# Side-chain swaps in a nanobody against a Flavobacteriales Big-1 domain

A phenylalanine sits on a β-strand of the target, a Big-1 domain-containing protein from Flavobacteriales, with a glutamate and an asparagine close by. All structures here are computed rather than measured, so every effect on binding is a prediction.

Target sequence: MKNFISLLFLIVFLSSCYKEKKTIVTVLVKDENGQSLQNAEVRLFAEPTSTSENNLINDYKNFSNAKGEVFFNLTNIYQPGQTGVGVLALEGKLNSLFGTNIVSIEQEKNNIVQLILY

Starting nanobody: QVQLVESGGGLVQAGGSLRLSCAASRSLSSNTIMGWYRQAPGKQRELVADILDENIINYADSVKGRFTIARDNAKNTAYLQMNSLKPEDTAVYYCNAYNVGPDGEDLWGQGTQVTVSS

Folding the sequences together gives this model.
Amino acid sequence: MKNFISLLFLIVFLSSCYKEKKTIVTVLVKDENGQSLQNAEVRLFAEPTSTSENNLINDYKNFSNAKGEVFFNLTNIYQPGQTGVGVLALEGKLNSLFGTNIVSIEQEKNNIVQLILY
Amino acid sequence: QVQLVESGGGLVQAGGSLRLSCAASRSLSSNTIMGWYRQAPGKQRELVADILDENIINYADSVKGRFTIARDNAKNTAYLQMNSLKPEDTAVYYCNAYNVGPDGEDLWGQGTQVTVSS
Repeated sequence: MKNFISLLFLIVFLSSCYKEKKTIVTVLVKDENGQSLQNAEVRLFAEPTSTSENNLINDYKNFSNAKGEVFFNLTNIYQPGQTGVGVLALEGKLNSLFGTNIVSIEQEKNNIVQLILY
Repeated sequence: QVQLVESGGGLVQAGGSLRLSCAASRSLSSNTIMGWYRQAPGKQRELVADILDENIINYADSVKGRFTIARDNAKNTAYLQMNSLKPEDTAVYYCNAYNVGPDGEDLWGQGTQVTVSS
């Protein structure tokens, strides 16, 4: 008699160092005093340029959590072997506070950037 | 050790709907993004949708307006409601749980086949 269930464990595999590499942007939203801001609306976007036929039209919008963090998963946007580092714009707002920044995106990494609202 | 168990895949006609479920075997930390990736034959795995909480949700452009992701933390389960299915949605759908931290640990389900016939 064979053990059906006992086999599951090995499938997951000691062996395979397979790991899908994700491209993440982590935005740390703060006020000018360095305090984290919850519920701030953050927009991540790119403007078309005259040098690029492939405009990044997707506006990504999320809201900061209790730690002032916003995450964007951009894994689908940047293909392996694609040349150049993308530069994206950030825009944040909370009540009367507003701020902007830019972030240079390195593929297959967590790209951490601050966004200060004034 | 946490396991992800997917269910809800199958064969459906174009225009139809399916709902995928992904149950984690125990609670996941509050900084864990749950989501769905898919891989069609001969293509790279792509992000379909992911969610940290109701304010931090991402969708692939190809599924916006048709798919909805939701999460029930009390049940440690994520759901992907797939409406207006197209033959292009045919793929193996993999549940993923990604802890956003220094190590960026990934957990993957075994995959569930979704086949959309015309």

Numbering is sequential along each chain rather than by an antibody scheme. Target residues are labelled as such, and all others belong to the nanobody. Each mutant is made from, and compared with, the best design so far.

## The three CDR loops

The I56E/Y98N mutant shows poorer predicted binding. Neither I56 in CDR2 nor Y98 in CDR3 has a stable contact beforehand, and the mutant cannot be placed reliably on the target, so contacts do not explain the decline.

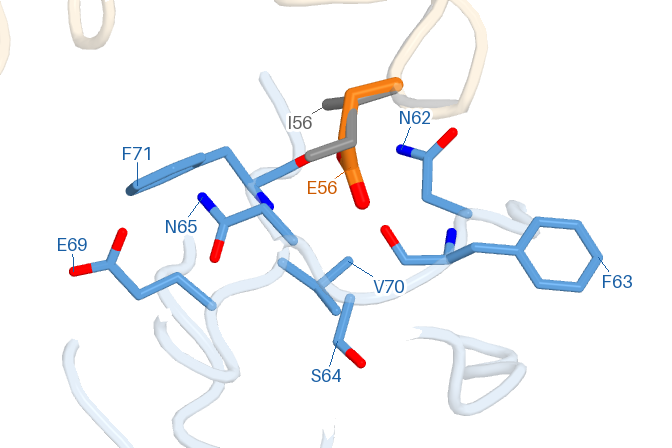
I56E overlaid on the earlier pose near target N62, N65 and F71, with the old side chain gray, the new one orange and target residues blue. Each close-up shows one of several predicted models, with close polar atoms joined by dashes; the discussion ignores those that don't recur across predictions.

For the N31K/V100I mutant, predicted affinity improves greatly. In CDR1, N31 has no lasting partner, whereas K31 forms a salt bridge with target E69. I100, like the valine, only grazes target T26 and N110. Elsewhere, I33 gains packing on target F71, and N58 engages target N62 and F72. The charge pair is a plausible cause, although neither swap is tested alone. Both are carried forward.

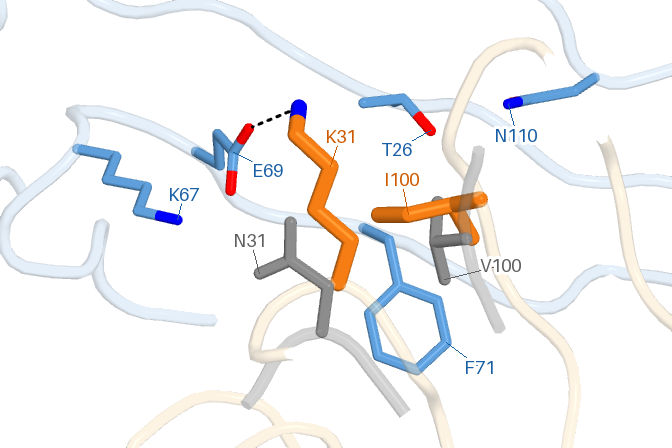
N31K and V100I with target T26, E69, F71 and N110.

Predicted affinity after I33V stands above that of the best design so far. Both side chains pack on target F71, and the backbone of I100 gains a hydrogen bond to target N110. Trimming a methyl group may let the neighbouring loop settle closer. V33 is kept.

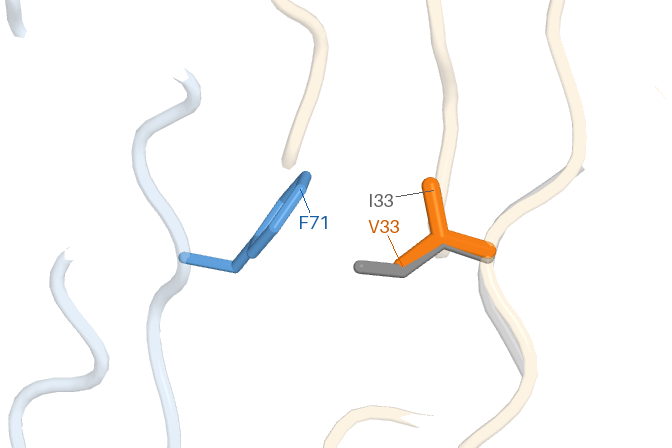
I33V beside target F71.

The Y98I/I100V mutant shows much poorer predicted binding, with no dependable pose. Before the swaps, Y98 lies against target K22 and I24, and I100 against target F71. Both replacements are smaller and may fail to cover these nonpolar surfaces.

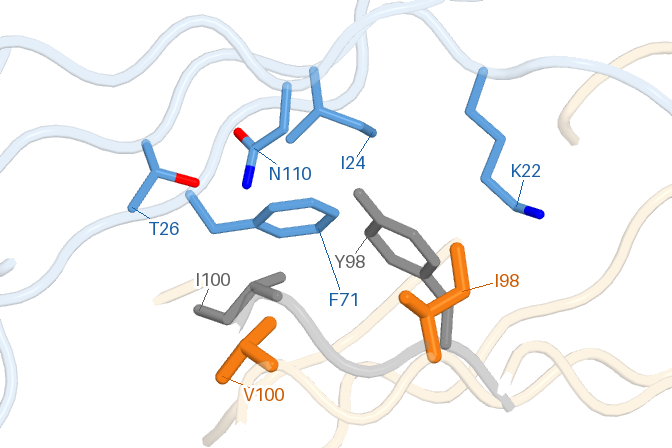
Y98I and I100V overlaid on the earlier pose near target K22, I24 and F71.

## CDR2 and its neighbours

For the N58Y mutant, computed affinity declines sharply. N58 packs on target F72 and N73, while the tyrosine instead lies against target Y60 and hydrogen-bonds to target N76. S30, D50 and I56 lose contacts with target K67, F71 and N65, respectively, suggesting that the bulky ring shifts the nanobody.

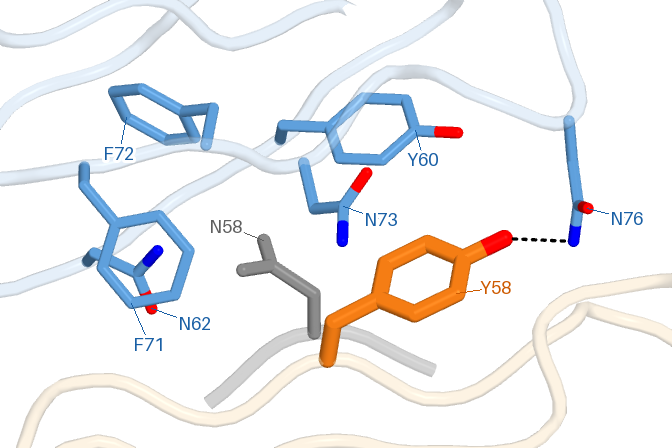
N58Y among target Y60, F72, N73 and N76.

Modelled affinity after D50N/I56F falls far below that of the best design so far, and no reliable pose emerges. D50 normally touches target F71 and hydrogen-bonds to target N73, and I56 packs on target N65 and F71. The lost charge, the larger side chain or both could be responsible.

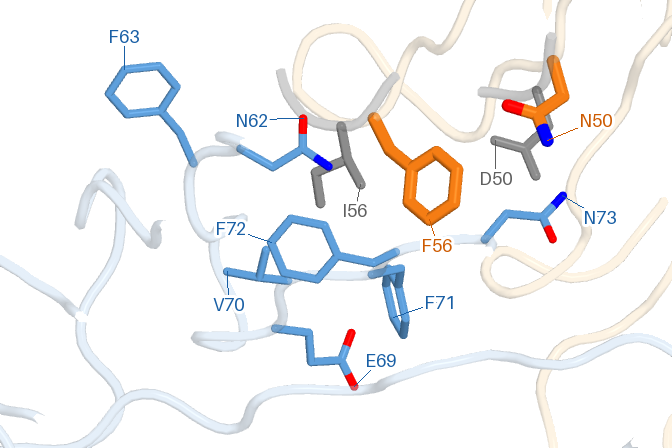
D50N and I56F near target N62, F71 and N73.

The D53E/N58S mutant shows essentially unchanged predicted binding and is not adopted. D53 scarcely reaches target N65, but the longer glutamate packs against it and forms a hydrogen bond. S58 trades packing on target F72 and N73 for a hydrogen bond to the latter's backbone. Gains and losses may cancel.

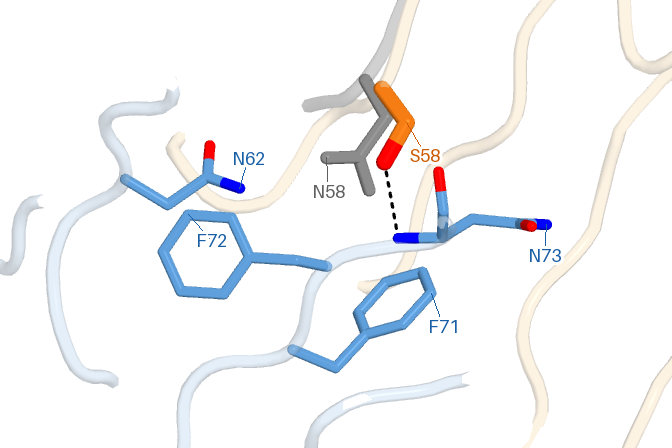
N58S beside target F72 and N73.

For the N96L mutant, expected affinity drops steeply. N96, in CDR3, only brushes target K22, yet leucine leaves the complex without a credible pose. So faint a contact does not explain the loss, which might instead reflect a role in shaping the loop.

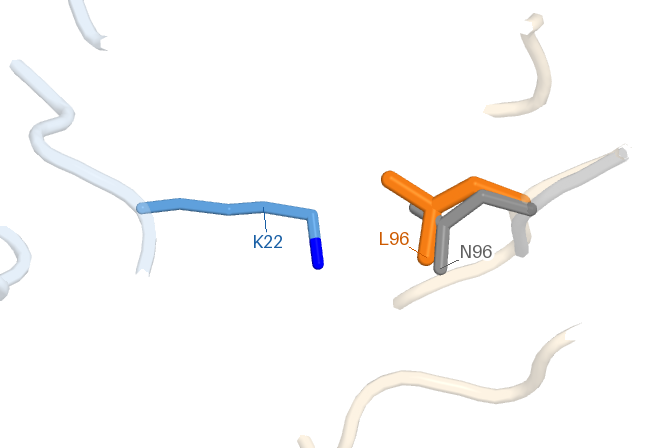
N96L overlaid on the earlier pose near target K22.

Predicted affinity after V33L/L52Y exceeds that of the best design so far. L52 makes only glancing contact with target N65, whereas Y52 hydrogen-bonds to it and packs on both it and target F71. Tyrosine, with a ring and a hydroxyl, plausibly suits this mix of aromatic and amide surfaces. L33 gives up the valine's packing on target F71 and just reaches target I24. N58 gains a hydrogen bond to the backbone of target N73, while S30, D50 and I56 lose some contacts. Both swaps are retained, their separate contributions unresolved.

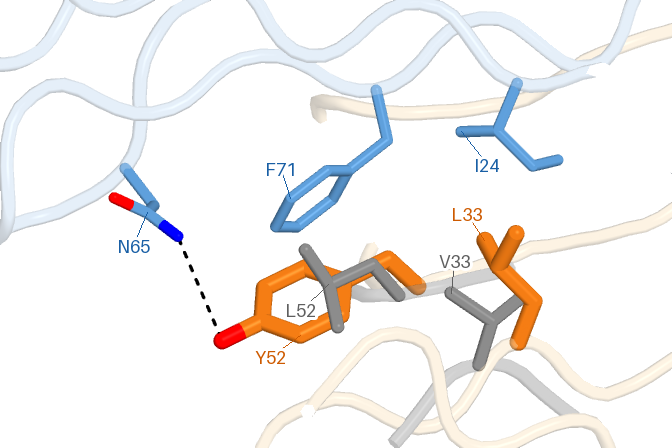
V33L and L52Y with target I24, N65 and F71.

The I56T/I57L mutant shows weaker predicted binding. T56 preserves the isoleucine's packing on target N62 and F71 and adds a hydrogen bond to the backbone of target F63. Position 57 keeps its main-chain bond to target N62. Although N55 gains hydrogen bonds, Y52 loses its hold on target N65, which may outweigh them.

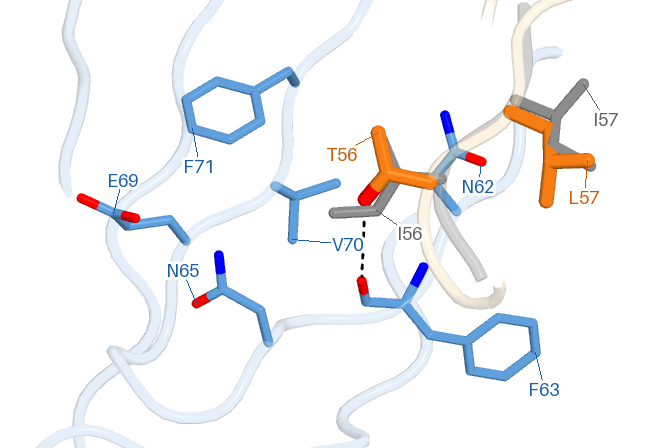
I56T and I57L near target N62, F63, N65 and F71.

## CDR2 and CDR3 along the target strands

For the I56K/I100Q mutant, computed affinity declines greatly, and the pose becomes uncertain. Both isoleucines pack on target F71, with I56 also meeting target N62. Charged or polar replacements probably make poorer partners for the ring.

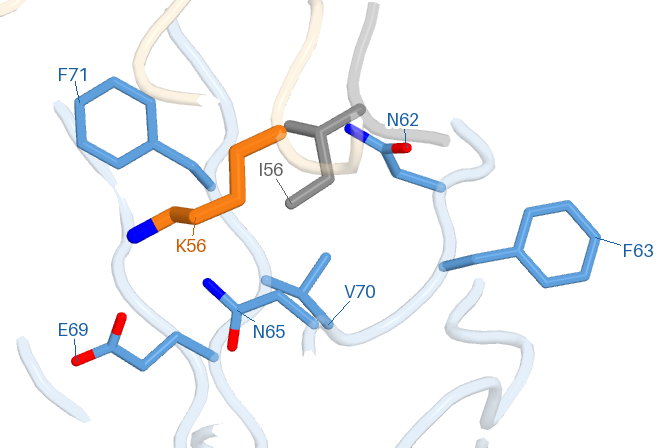
I56K near target N62 and F71.

Predicted affinity after E105G stands about level with that of the best design so far, and the swap is not kept. Neither residue holds a contact with the target. K31 gains packing on target F71 and framework D61 loses a hydrogen bond to target N58, with no clear net effect.

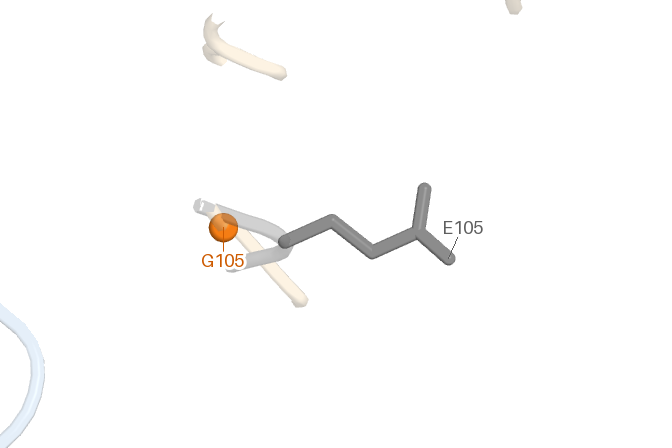
E105G, with no target residue close enough to be drawn.

The N55S/I57V mutant shows similar predicted binding and is also set aside. S55 retains the packing and backbone pairing with target F63 and adds a hydrogen bond to that backbone. V57 keeps the main-chain bond to target N62. Such bonds need no particular side chain, which may explain the tolerance. The hydrogen bonds from Y52 to target N65 and from D61 to target N58 disappear without evident net cost.

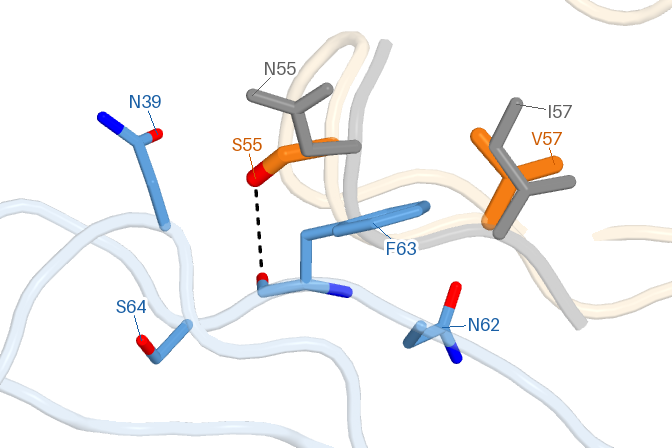
N55S and I57V beside target N62 and F63.

For the N55L/N96M mutant, modelled affinity declines severely, with no trustworthy pose. Both asparagines, one paired with target F63 and one just touching target K22, become hydrophobic. Since N96L alone has a similar effect, N55L cannot be singled out.

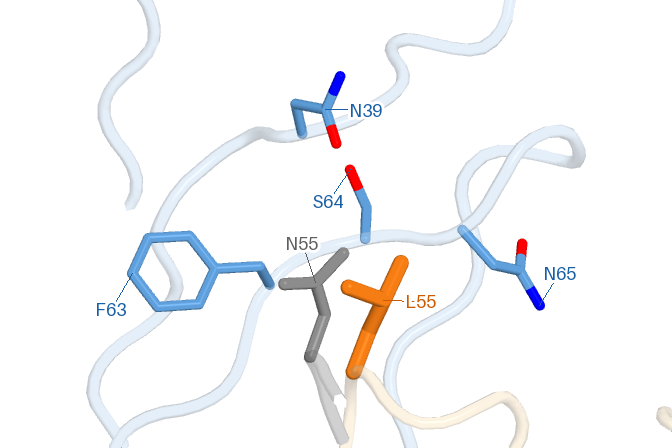
N55L overlaid on the earlier pose near target N39, F63 and S64.

## Around target N65, E69 and F71

Expected affinity after L33F lies below that of the best design so far. The ring packs on target F71, where leucine only skims target I24. However, K31 loses its salt bridge to target E69 and approaches the like-charged target K67, and Y52 separates from target N65. The added bulk appears to displace useful neighbours.

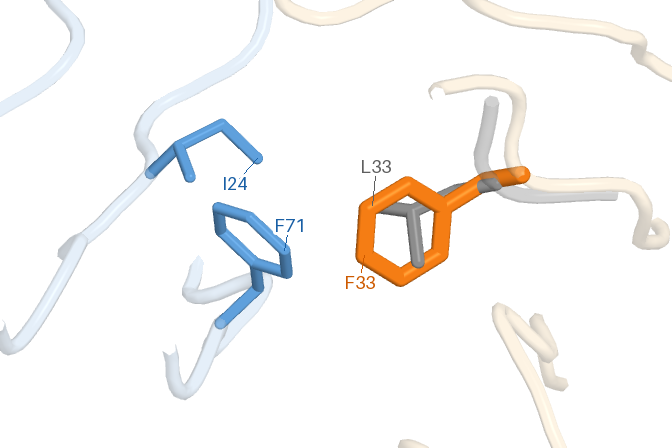
L33F with target I24 and F71.

The I56P/N58D mutant shows far poorer predicted binding. Proline abandons the packing on target N62 and F71. D58 barely reaches target N73, losing the asparagine's packing and its hydrogen bonds to target N62 and N73. K31 and Y52 also release target E69 and N65, suggesting a disturbance beyond the swapped positions.

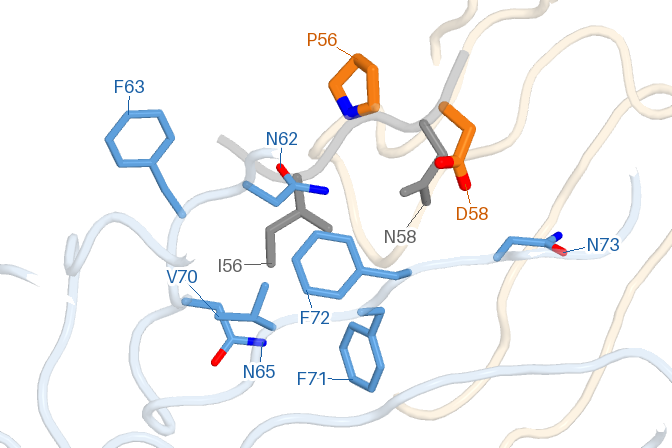
I56P and N58D near target N62, F71, F72 and N73.

For the Y52S/I100F mutant, predicted affinity falls markedly. Both positions still pack on target F71, but serine lacks the tyrosine's contacts with target N65. E54 takes over that partner and Q44 meets target Q79, while N55 loses target F63 and N58 its bond to target N62. CDR2 seems to shift, though either swap could be the cause.

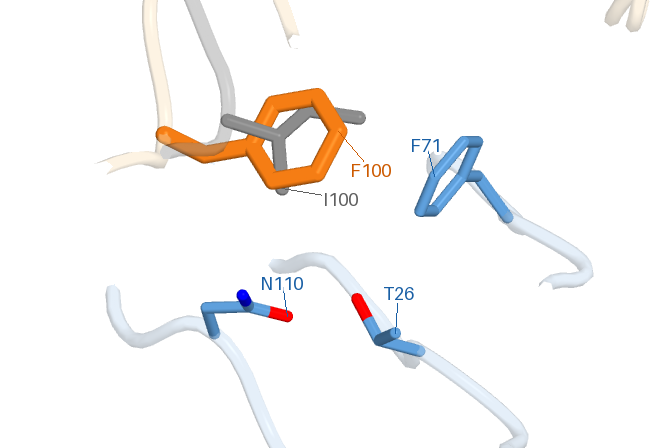
I100F with target T26, F71 and N110.

Computed affinity after Y52R stands far below that of the best design so far. Arginine keeps the packing on target F71 but leaves target N65 for a salt bridge with target E69. K31 loses its own bridge to that glutamate, and I56 and D61 lose contacts too. The new charge apparently competes with K31 instead of reinforcing it.

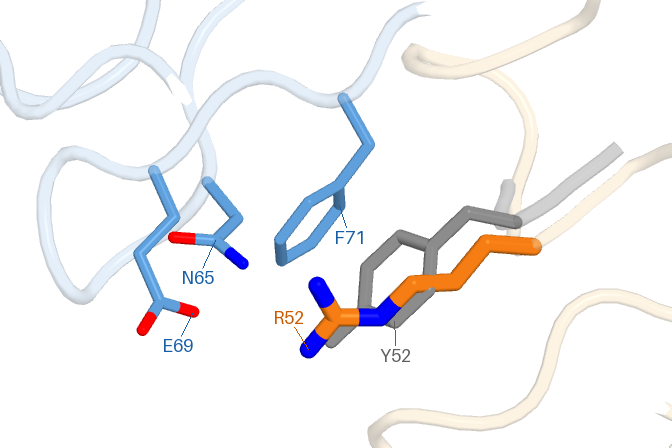
Y52R with target N65, E69 and F71.

The D50G/I100S mutant shows much weaker predicted binding and cannot be positioned with confidence. Glycine removes the side chain that hydrogen-bonds to target N73, and serine offers little nonpolar surface for target F71. Either loss may matter.

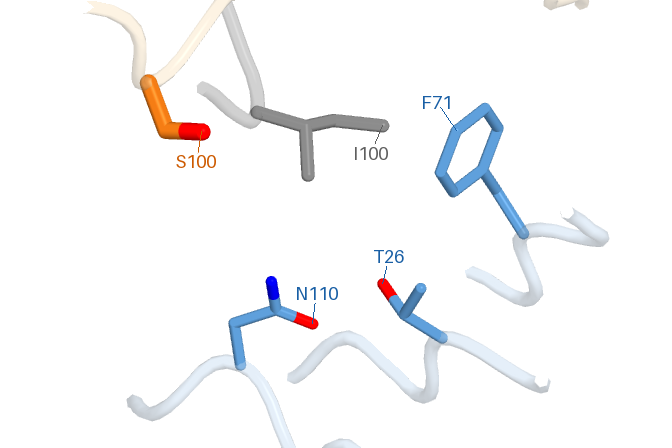
I100S overlaid on the earlier pose near target T26, F71 and N110.

## The complete interface

The best design overall is the one produced by V33L/L52Y, which differs from the start by N31K, I33L, L52Y and V100I. It is predicted to bind far better than the starting nanobody, and its interface is modelled with confidence.

Final nanobody: QVQLVESGGGLVQAGGSLRLSCAASRSLSSKTLMGWYRQAPGKQRELVADIYDENIINYADSVKGRFTIARDNAKNTAYLQMNSLKPEDTAVYYCNAYNIGPDGEDLWGQGTQVTVSS

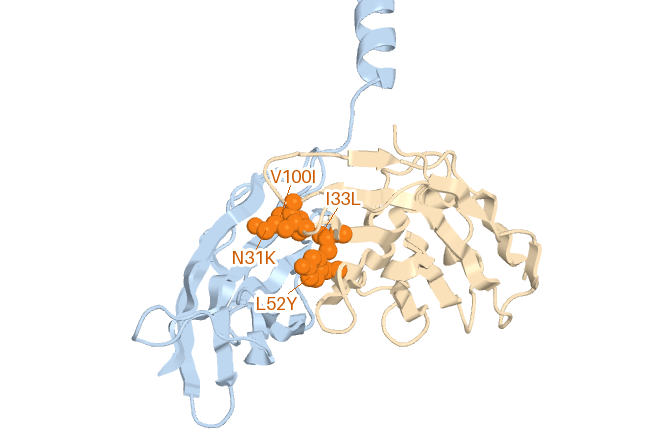
The final complex, with the target pale blue, the nanobody pale orange and side chains that differ from the start as orange spheres.

The predictions favor covering target F71 with Y52, I56 and I100, with the tyrosine also reaching target N65 and K31 pairing with target E69. CDR2 holds target F63 and N62 through the backbone at positions 55 and 57, where serine and valine are tolerated together. Compact polar residues, D50 and N58, suit the region around target N73. Y98 and D106 meet target K22 through packing and a salt bridge, and framework Y37, R45, L47 and D61 extend the interface.

The models disfavor large rings at 33 and 58, arginine at 52 and leucine at 96. Every mutant that replaces I56, I100, D50 or Y98 also fares worse, though always with a second swap present. Above all, the predictions favor new contacts that leave their neighbours in place, since an added ring, hydrogen bond or salt bridge often comes at the expense of existing ones.